The target was a VRR-NUC domain-containing protein from Enterococcus, and the binder a 126-residue nanobody, numbered here sequentially rather than by an antibody scheme. All structures and binding outcomes below were computed, and none was measured.

Target sequence: MILEKDVESYFKKQIEKKGAWCPKWESPGTRGVPDRLVFLPEGRITVVEMKRPKGGVVSKSQKKIAEKLRDLGHSVWHCYSKEEADWLINTFEEMGWLQ

Starting nanobody: QVQLQESGGGLVQAGGSLRLSCAASERTSSRRMEGWFRQGPGKEREFAAAIFGSKNKLYYADSVKGRFTISRDNDKNTVYLQMNSLKPDDTAVYYCAAEVLERDKYSRSFWVDYYWGQGTQVTVSS

Structure prediction before any mutation:
Amino acid sequence: MILEKDVESYFKKQIEKKGAWCPKWESPGTRGVPDRLVFLPEGRITVVEMKRPKGGVVSKSQKKIAEKLRDLGHSVWHCYSKEEADWLINTFEEMGWLQ
Amino acid sequence: QVQLQESGGGLVQAGGSLRLSCAASERTSSRRMEGWFRQGPGKEREFAAAIFGSKNKLYYADSVKGRFTISRDNDKNTVYLQMNSLKPDDTAVYYCAAEVLERDKYSRSFWVDYYWGQGTQVTVSS
């Protein structure tokens, strides 16, 4: 079993090699924000949830934040494994968000 | 909605082989991942194998690499998992899964939906 922090570190390393910047998103006054902001070339920004929801249940605050982001036109992505990290980065490449 | 139906599970002796099939109710070009996950007794569901992207990149869990082969028949809209050299530790319910990239027409946001089959039991006896 791969530790959650190993997946997050892997994703950050791999996507930053492709010209992104992937800082941790911390918001002490707001519950349920995704773990990572991803600043992409050409002024694009997206967000990635790096943690598996506890017991498979998405909290009400997580759902509310995701809905707000989507209503504003932002995508919320999930990344729980190194395989999913690779898949997500490939998706960004196919969408033209990475070169 | 995409519906996924697994078949091909059963009881097999260690060292044996099985081929699982996953038929999808409809074809969609927005499908990013098609693959297999499994859940053994008392364990969490874990990744086994997947085909990803327009270039059909293949992914395997270390525990099955070299023994399992994933493939796709686009004409039949079906994904296969050929499982060779089966071990008792491969005993699990095997779930077909598809990752679909969705886009909201109005907000233009993207999200990923996952669709799951109901599972097929594979039991490997020693």

The site comprised a helical face running from Glu83 to Met95, a strand bearing Trp77, and nearby residues including Arg70, Gly73 and Trp97. In the starting model, nanobody Met33, Phe47, Ala50, Phe52 and Tyr59 surrounded target Trp87, while CDR3 residues Leu101, Phe110 and Val112 lay against target Trp77. Each variant was made from, and compared with, the best design so far, called the working design.

## Variant 1: S54A+L101I+S109G

The first variant carried S54A+L101I+S109G, and the predicted outcome was a loss of affinity. Nanobody Ser54 had hydrogen-bonded to target Glu94, Leu101 had rested on Trp77, and Ser109 had touched Arg70, Gly73 and His74. The variant could not be placed reliably, so the lost hydroxyl at 54, the altered branching at 101 and the flexibility at 109 all remained possible causes.

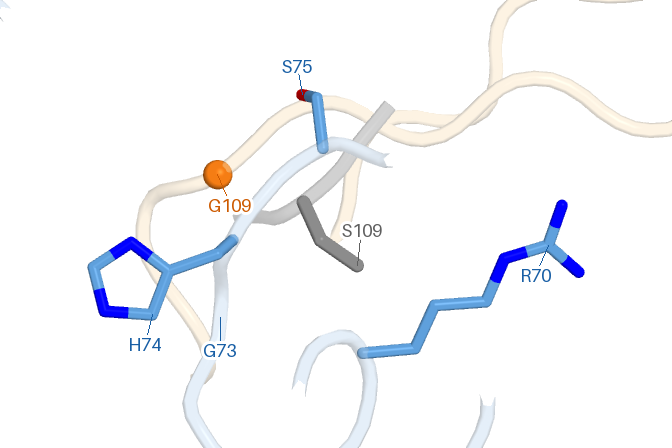
S109G beside target Arg70, Gly73, His74 and Ser75, with the old side chain in gray, the new in orange and the target's residues in blue. Here and below, any dashes link polar atoms that lie close in one sampled model; the description keeps to bonds found in a majority of the models.

## Variant 2: Y114M

Our calculations indicated that Y114M strongly favored complex formation, and it became the working design. In CDR3, Tyr114 had only grazed target Glu84, and methionine made no lasting contact. Nanobody Tyr59 also lost its hydrogen bond to target Asn90. These contacts did not explain the gain.

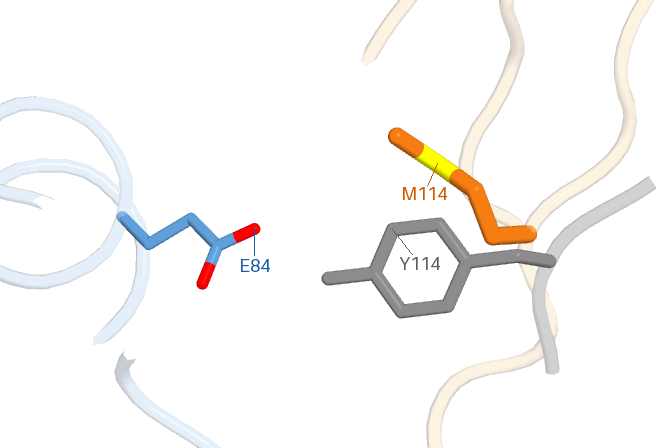
Y114M near target Glu84.

## Variant 3: F52L+L101V+F110I

In the F52L+L101V+F110I variant, the interaction was predicted to be greatly weakened. Nanobody Phe52 had covered target Trp87 and Asn90, Leu101 had met Trp77, and Phe110 had lain against Trp77, Met95 and Trp97. No dependable complex emerged. Each swap kept hydrophobic character but reduced size, suggesting that hydrophobicity alone was insufficient, although the effects could not be separated.

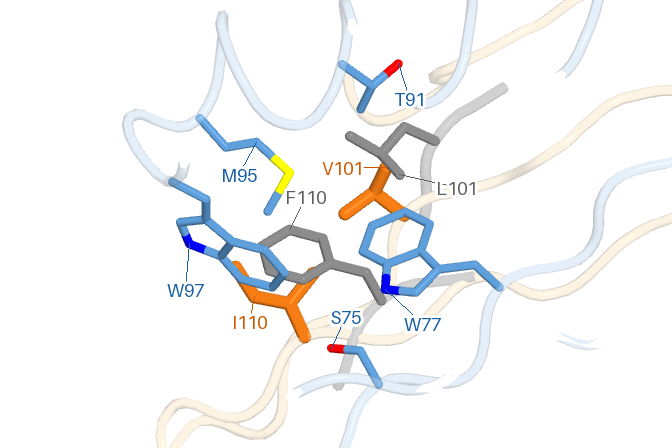
F110I and L101V with target Trp77, Thr91, Met95 and Trp97.

## Variant 4: F52Y

For F52Y, the prediction was a large loss of affinity. The CDR2 phenylalanine had sat against target Trp87 and Asn90, and with tyrosine the binding geometry became uncertain. Since only a hydroxyl was added, this spot may have been poorly suited to a longer, more polar ring.

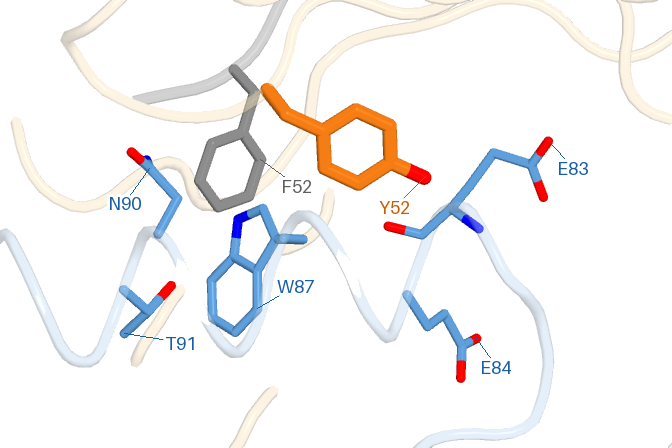
F52Y beside target Trp87, Asn90 and Thr91.

## Variant 5: V112P

The calculations indicated that V112P strongly disfavored complex formation. Nanobody Val112 had contacted target Trp77, and the proline variant found no well-defined position. Proline restricts the backbone and removes an amide hydrogen, so it may have distorted the stretch of CDR3 that also carried Phe110.

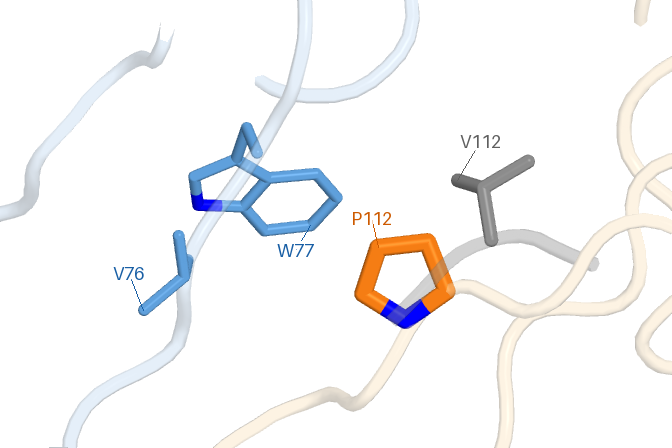
V112P next to target Val76 and Trp77.

## Variant 6: F110G

With F110G, the modelled interaction was much weaker. Nanobody Phe110 had combined a backbone hydrogen bond to target Ser75 with ring contacts to Trp77, Met95 and Trp97. The glycine variant yielded no trustworthy structure, probably because deleting the ring left this hydrophobic patch uncovered and loosened the loop.

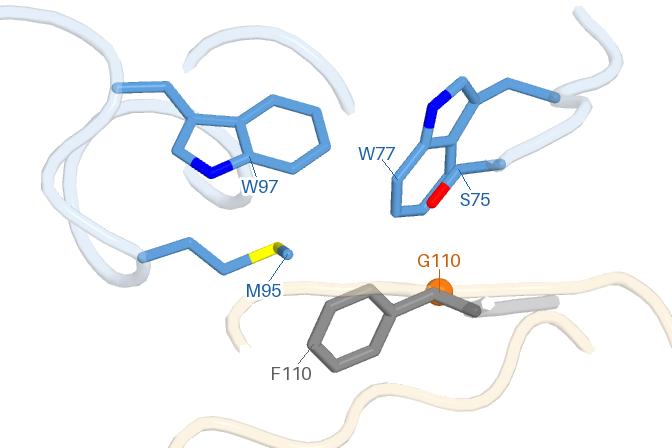
F110G with target Ser75, Trp77, Met95 and Trp97.

## Variant 7: F110H

The predicted outcome of F110H was a loss of affinity. Histidine kept the backbone bond and ring contacts of phenylalanine and added a hydrogen bond to target Ser75. Elsewhere, nanobody Arg32 bonded to the backbone of target Trp87, and nanobody Glu44 touched target Lys54. A flat ring thus seemed enough to hold the arrangement, but the smaller, more polar imidazole probably matched its nonpolar neighbors less well.

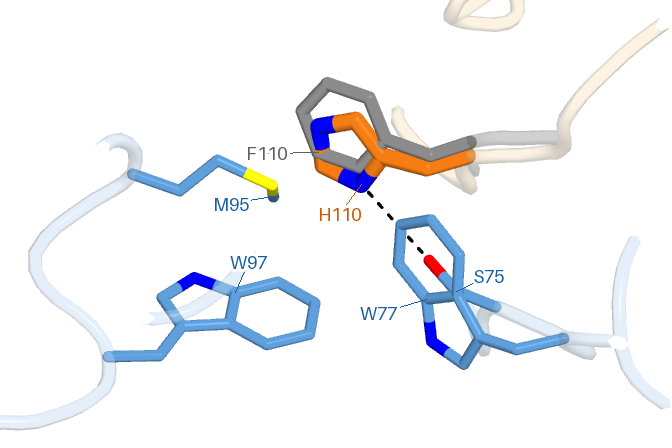
F110H among target Ser75, Trp77, Met95 and Trp97.

## Variant 8: L101A

By our calculations, L101A strongly disfavored the complex. In CDR3, Leu101 had reached target Trp77, whereas the alanine variant could not be positioned with confidence. A lone methyl group was presumably too short to meet the indole ring.

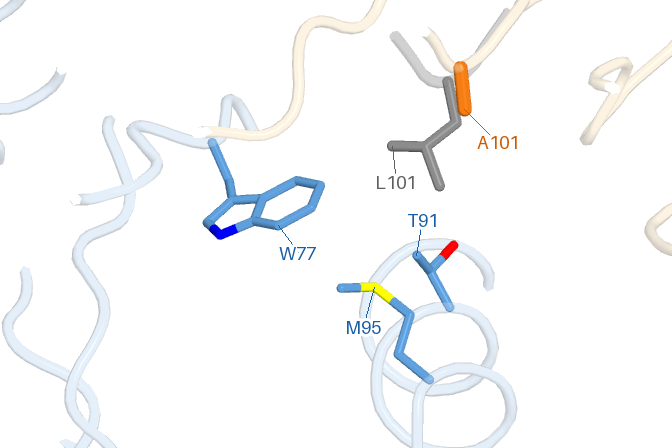
L101A near target Trp77, Thr91 and Met95, with the variant laid onto the earlier design's pose.

## Variant 9: S109N

In the S109N variant, the interaction was expected to be much weaker. Nanobody Ser109 had fitted against target Arg70 and Gly73, and asparagine gave no reliable binding mode. Because glycine has no side chain, a residue touching it lies close to the target's backbone, which may have left little room for an amide.

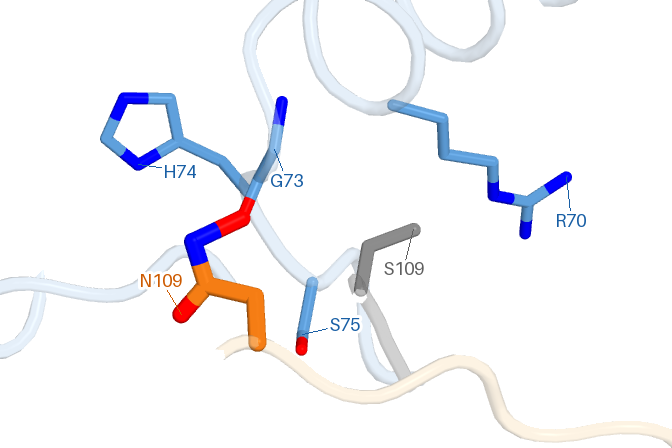
S109N facing target Arg70, Gly73, His74 and Ser75.

## Variant 10: Y59V+S107R+F110L

This variant combined Y59V+S107R+F110L, and a large loss of affinity was predicted. Nanobody Tyr59 had touched target Asp86 and Trp87, Ser107 had hydrogen-bonded to the Arg70 backbone, and Phe110 had covered the patch around Trp77. The new complex was poorly defined. Placing arginine near target Arg70 and losing the ring at 110 were plausible liabilities, but no swap was isolated.

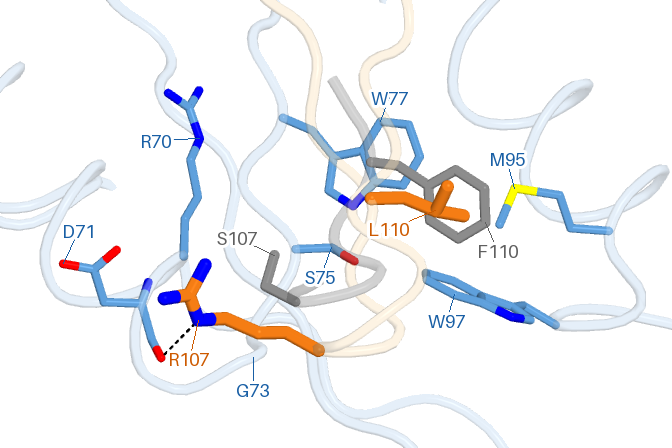
F110L and S107R with target Arg70, Asp71, Trp77, Met95 and Trp97.

## Variant 11: M114R

Our calculations indicated that M114R favored complex formation, and it replaced Y114M in the working design. Where methionine had made no persistent contact, arginine formed a salt bridge with target Glu84. A close approach between nanobody Glu99 and that same glutamate also disappeared. The gain probably reflected better charge pairing at this acidic part of the helix.

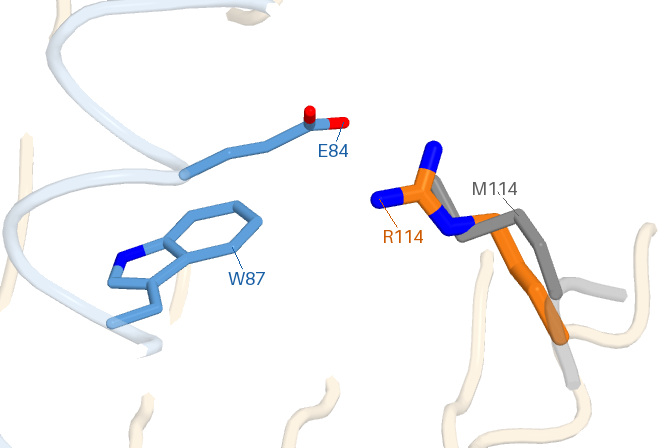
M114R with target Glu84 and Trp87.

## Variant 12: R32Y+G53P+L101V

In the R32Y+G53P+L101V variant, the modelled interaction was greatly weakened. Nanobody Arg32 had hydrogen-bonded to target Thr91, Gly53 had brushed Asn90 and Glu94, and Leu101 had met Trp77. No credible arrangement was obtained, leaving open whether the altered CDR1 side chain, a stiffer CDR2 or the shorter residue at 101 was responsible.

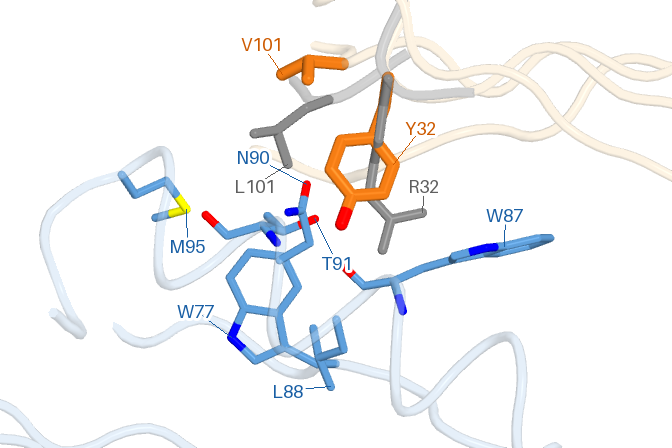
R32Y and L101V near target Trp77, Trp87, Thr91 and Met95, with the variant laid onto the earlier design's pose.

## Variant 13: F52Y

F52Y was tested again, now alongside Arg114, and the predicted outcome was a large loss of affinity. This time the contacts could be read. Tyrosine retained phenylalanine's packing on target Trp87 and Asn90, and added hydrogen bonds to Thr91 and to the backbone of Trp87 and Thr91. These additions did not account for the loss, though they may have failed to repay the cost of taking a hydroxyl out of water.

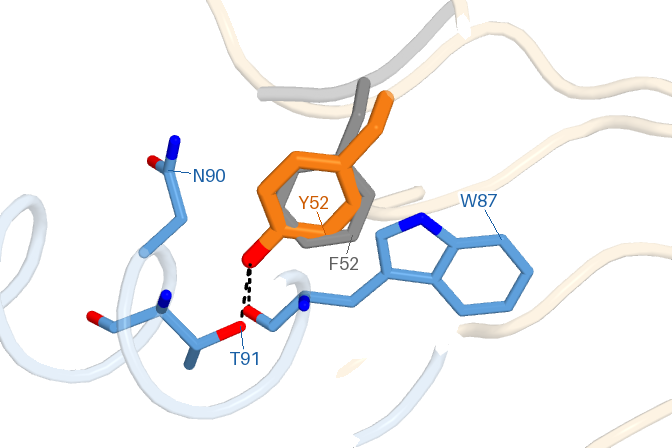
F52Y against target Trp87, Asn90 and Thr91.

## Variant 14: S109Y

The calculations showed S109Y strongly disfavoring complex formation. The small CDR3 serine had nestled against target Arg70 and Gly73, and the tyrosine variant settled into no clear orientation. Together with S109N, this suggested a tight limit on size at this position.

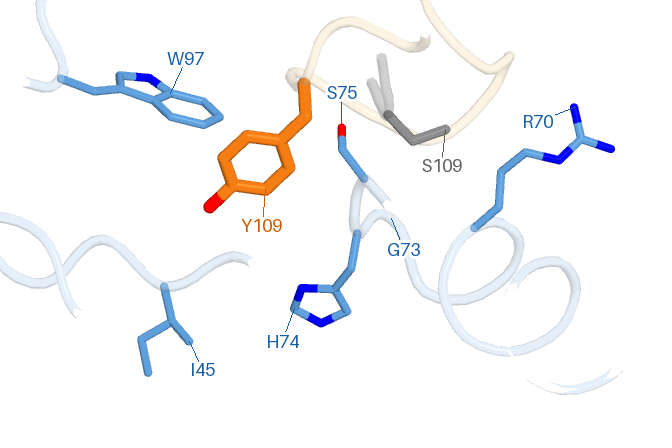
S109Y near target Arg70, Gly73, His74 and Trp97.

## Variant 15: S54K+Y59G+S109A

In the S54K+Y59G+S109A variant, the interaction was predicted to be strengthened, and all three swaps were carried forward. Nanobody Lys54 kept the backbone hydrogen bond to target Glu94, trading serine's side-chain bond for packing. Gly59 gave up tyrosine's contact with Trp87, while Ala109 fitted against Arg70 and Gly73 as serine had.

Elsewhere, nanobody Phe37 met target Trp87 and Lys57 bonded to Asn90, although Arg32 lost its bond to Thr91 and Glu99 again approached Glu84. Removing the bulky tyrosine may have let its neighbors settle against the helix, but no single swap could be credited.

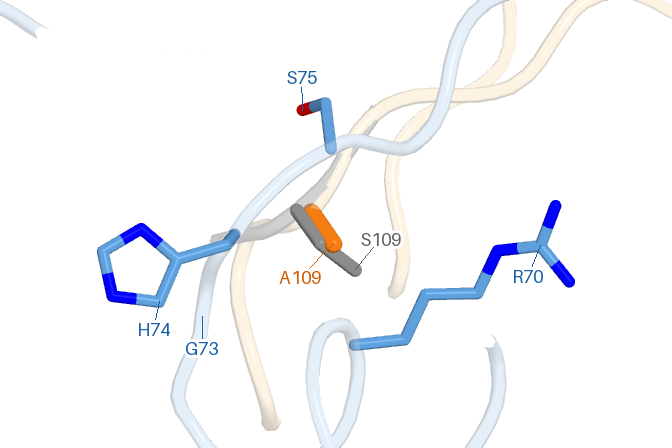
S109A against target Arg70, Gly73, His74 and Ser75.

## Variant 16: L101V

For L101V alone, the prediction was a large loss of affinity. Nanobody Leu101 now spanned target Trp77 and Thr91, and valine left the complex unresolved. As with alanine, insufficient reach was a likely cause. This swap might also have sufficed to explain the losses in variants 3 and 12.

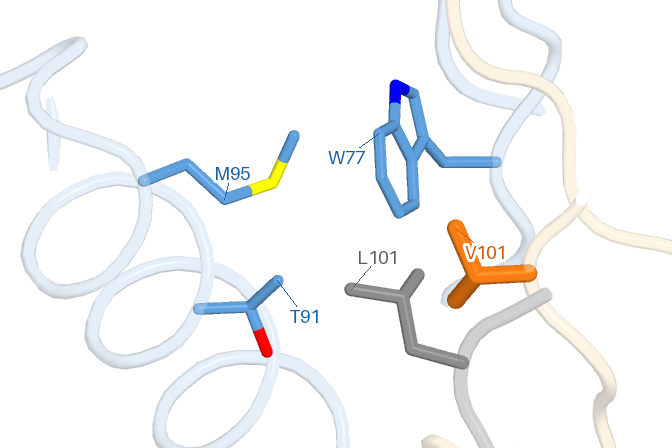
L101V with target Trp77, Thr91 and Met95.

## Variant 17: K54S

Our calculations indicated that the reversion K54S was about neutral toward complex formation, and the working design kept lysine. Serine retained the backbone bond to target Glu94 and regained its side-chain bond. Nanobody Phe52 and Leu101 picked up contacts with target Asp86 and Met95, respectively, while Phe37 left Trp87. The gain in variant 15 therefore probably came from Y59G, S109A or both.

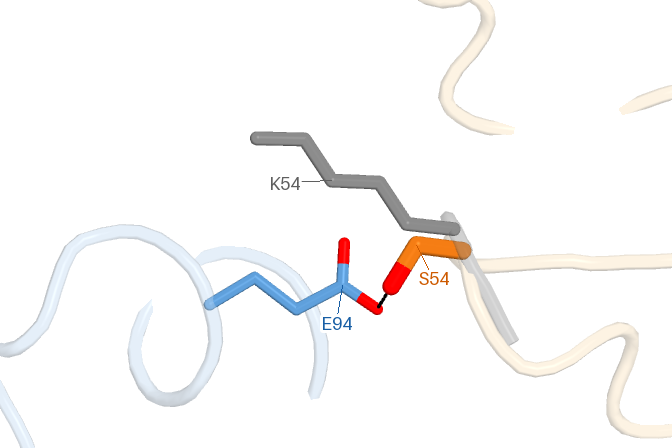
K54S beside target Glu94.

## Variant 18: K57T

With K57T, the interaction was predicted to be greatly weakened. In CDR2, Lys57 had lain along target Asn90, hydrogen-bonded to it and formed a salt bridge with Glu93. The threonine variant had no convincing placement, plausibly because a short, neutral side chain could not reproduce these interactions.

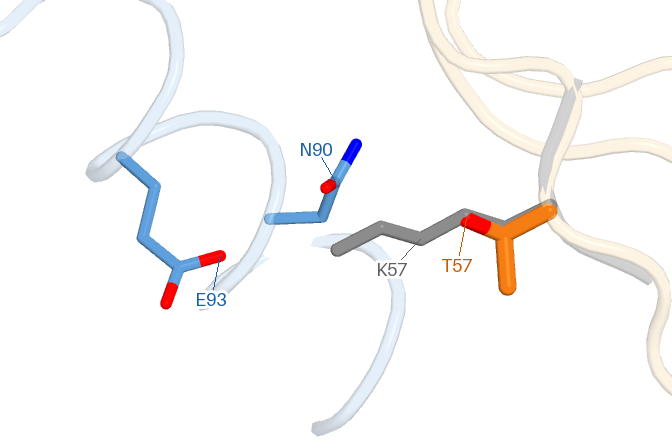
K57T near target Asn90 and Glu93, with the variant laid onto the earlier design's pose.

## Variant 19: K57H

The predicted outcome of K57H was a loss of affinity. Histidine only skimmed target Asn90 and kept neither lysine's hydrogen bond nor its salt bridge to Glu93, although nanobody Arg32 recovered its bond to target Thr91. Shorter than lysine and mostly uncharged at neutral pH, histidine reinforced the inference that this position needed reach and positive charge.

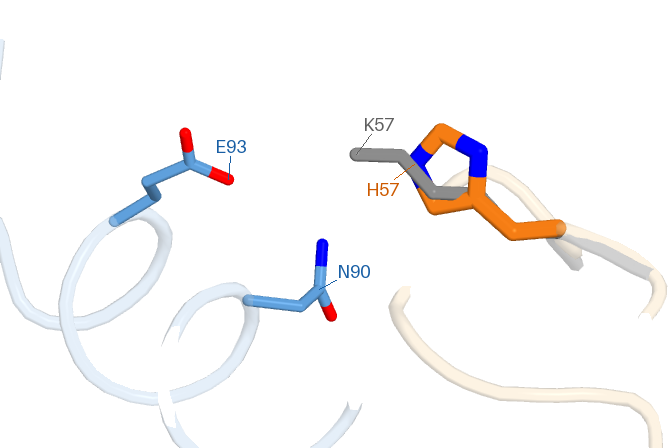
K57H with target Asn90 and Glu93.

## What the predictions favored

The best design was variant 15, which differed from the start by S54K+Y59G+S109A+Y114R. Its interface was modelled with confidence, and its predicted binding was much better than that of the starting nanobody.

Final nanobody: QVQLQESGGGLVQAGGSLRLSCAASERTSSRRMEGWFRQGPGKEREFAAAIFGKKNKLGYADSVKGRFTISRDNDKNTVYLQMNSLKPDDTAVYYCAAEVLERDKYSRAFWVDRYWGQGTQVTVSS

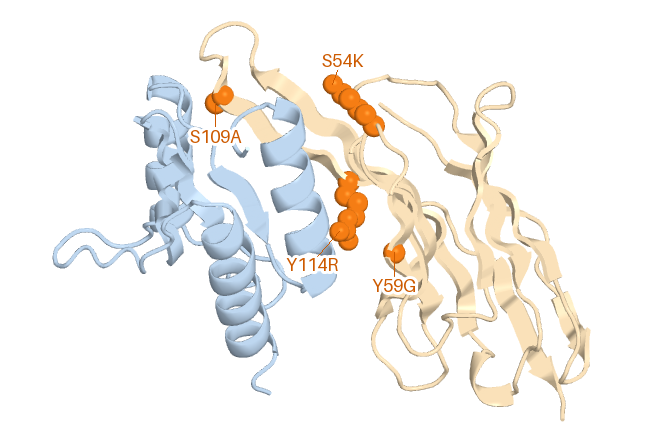
The whole final complex, with the target in pale blue, the nanobody in pale orange and the side chains that differ from the start as orange spheres.

The predictions favored hydrophobic cover for two target tryptophans. Trp77 was met by nanobody Leu101, Val112 and Phe110, the last also reaching Met95 and Trp97 and bonding through its backbone to Ser75. Trp87 was enclosed by Phe52 together with Met33, Phe37, Phe47 and Ala50, although these last four were never varied.

Around this core, the models preferred long, positively charged side chains facing the acidic helix, with nanobody Lys57 toward target Asn90 and Glu93, and Arg114 toward Glu84. Position 109 suited a small residue, serine or alanine, against target Arg70 and Gly73. Position 54 accepted serine or lysine, both bonding through the backbone to Glu94, and position 59 could do without its ring.

The swaps to avoid, by these predictions, were those that shortened Leu101, removed the Phe110 ring, made the ring at 52 or 110 more polar, put proline at 112, added bulk at 109, or replaced Lys57 with a shorter, neutral residue. At the two phenylalanines, extra hydrogen bonds did not make up for the change in ring chemistry.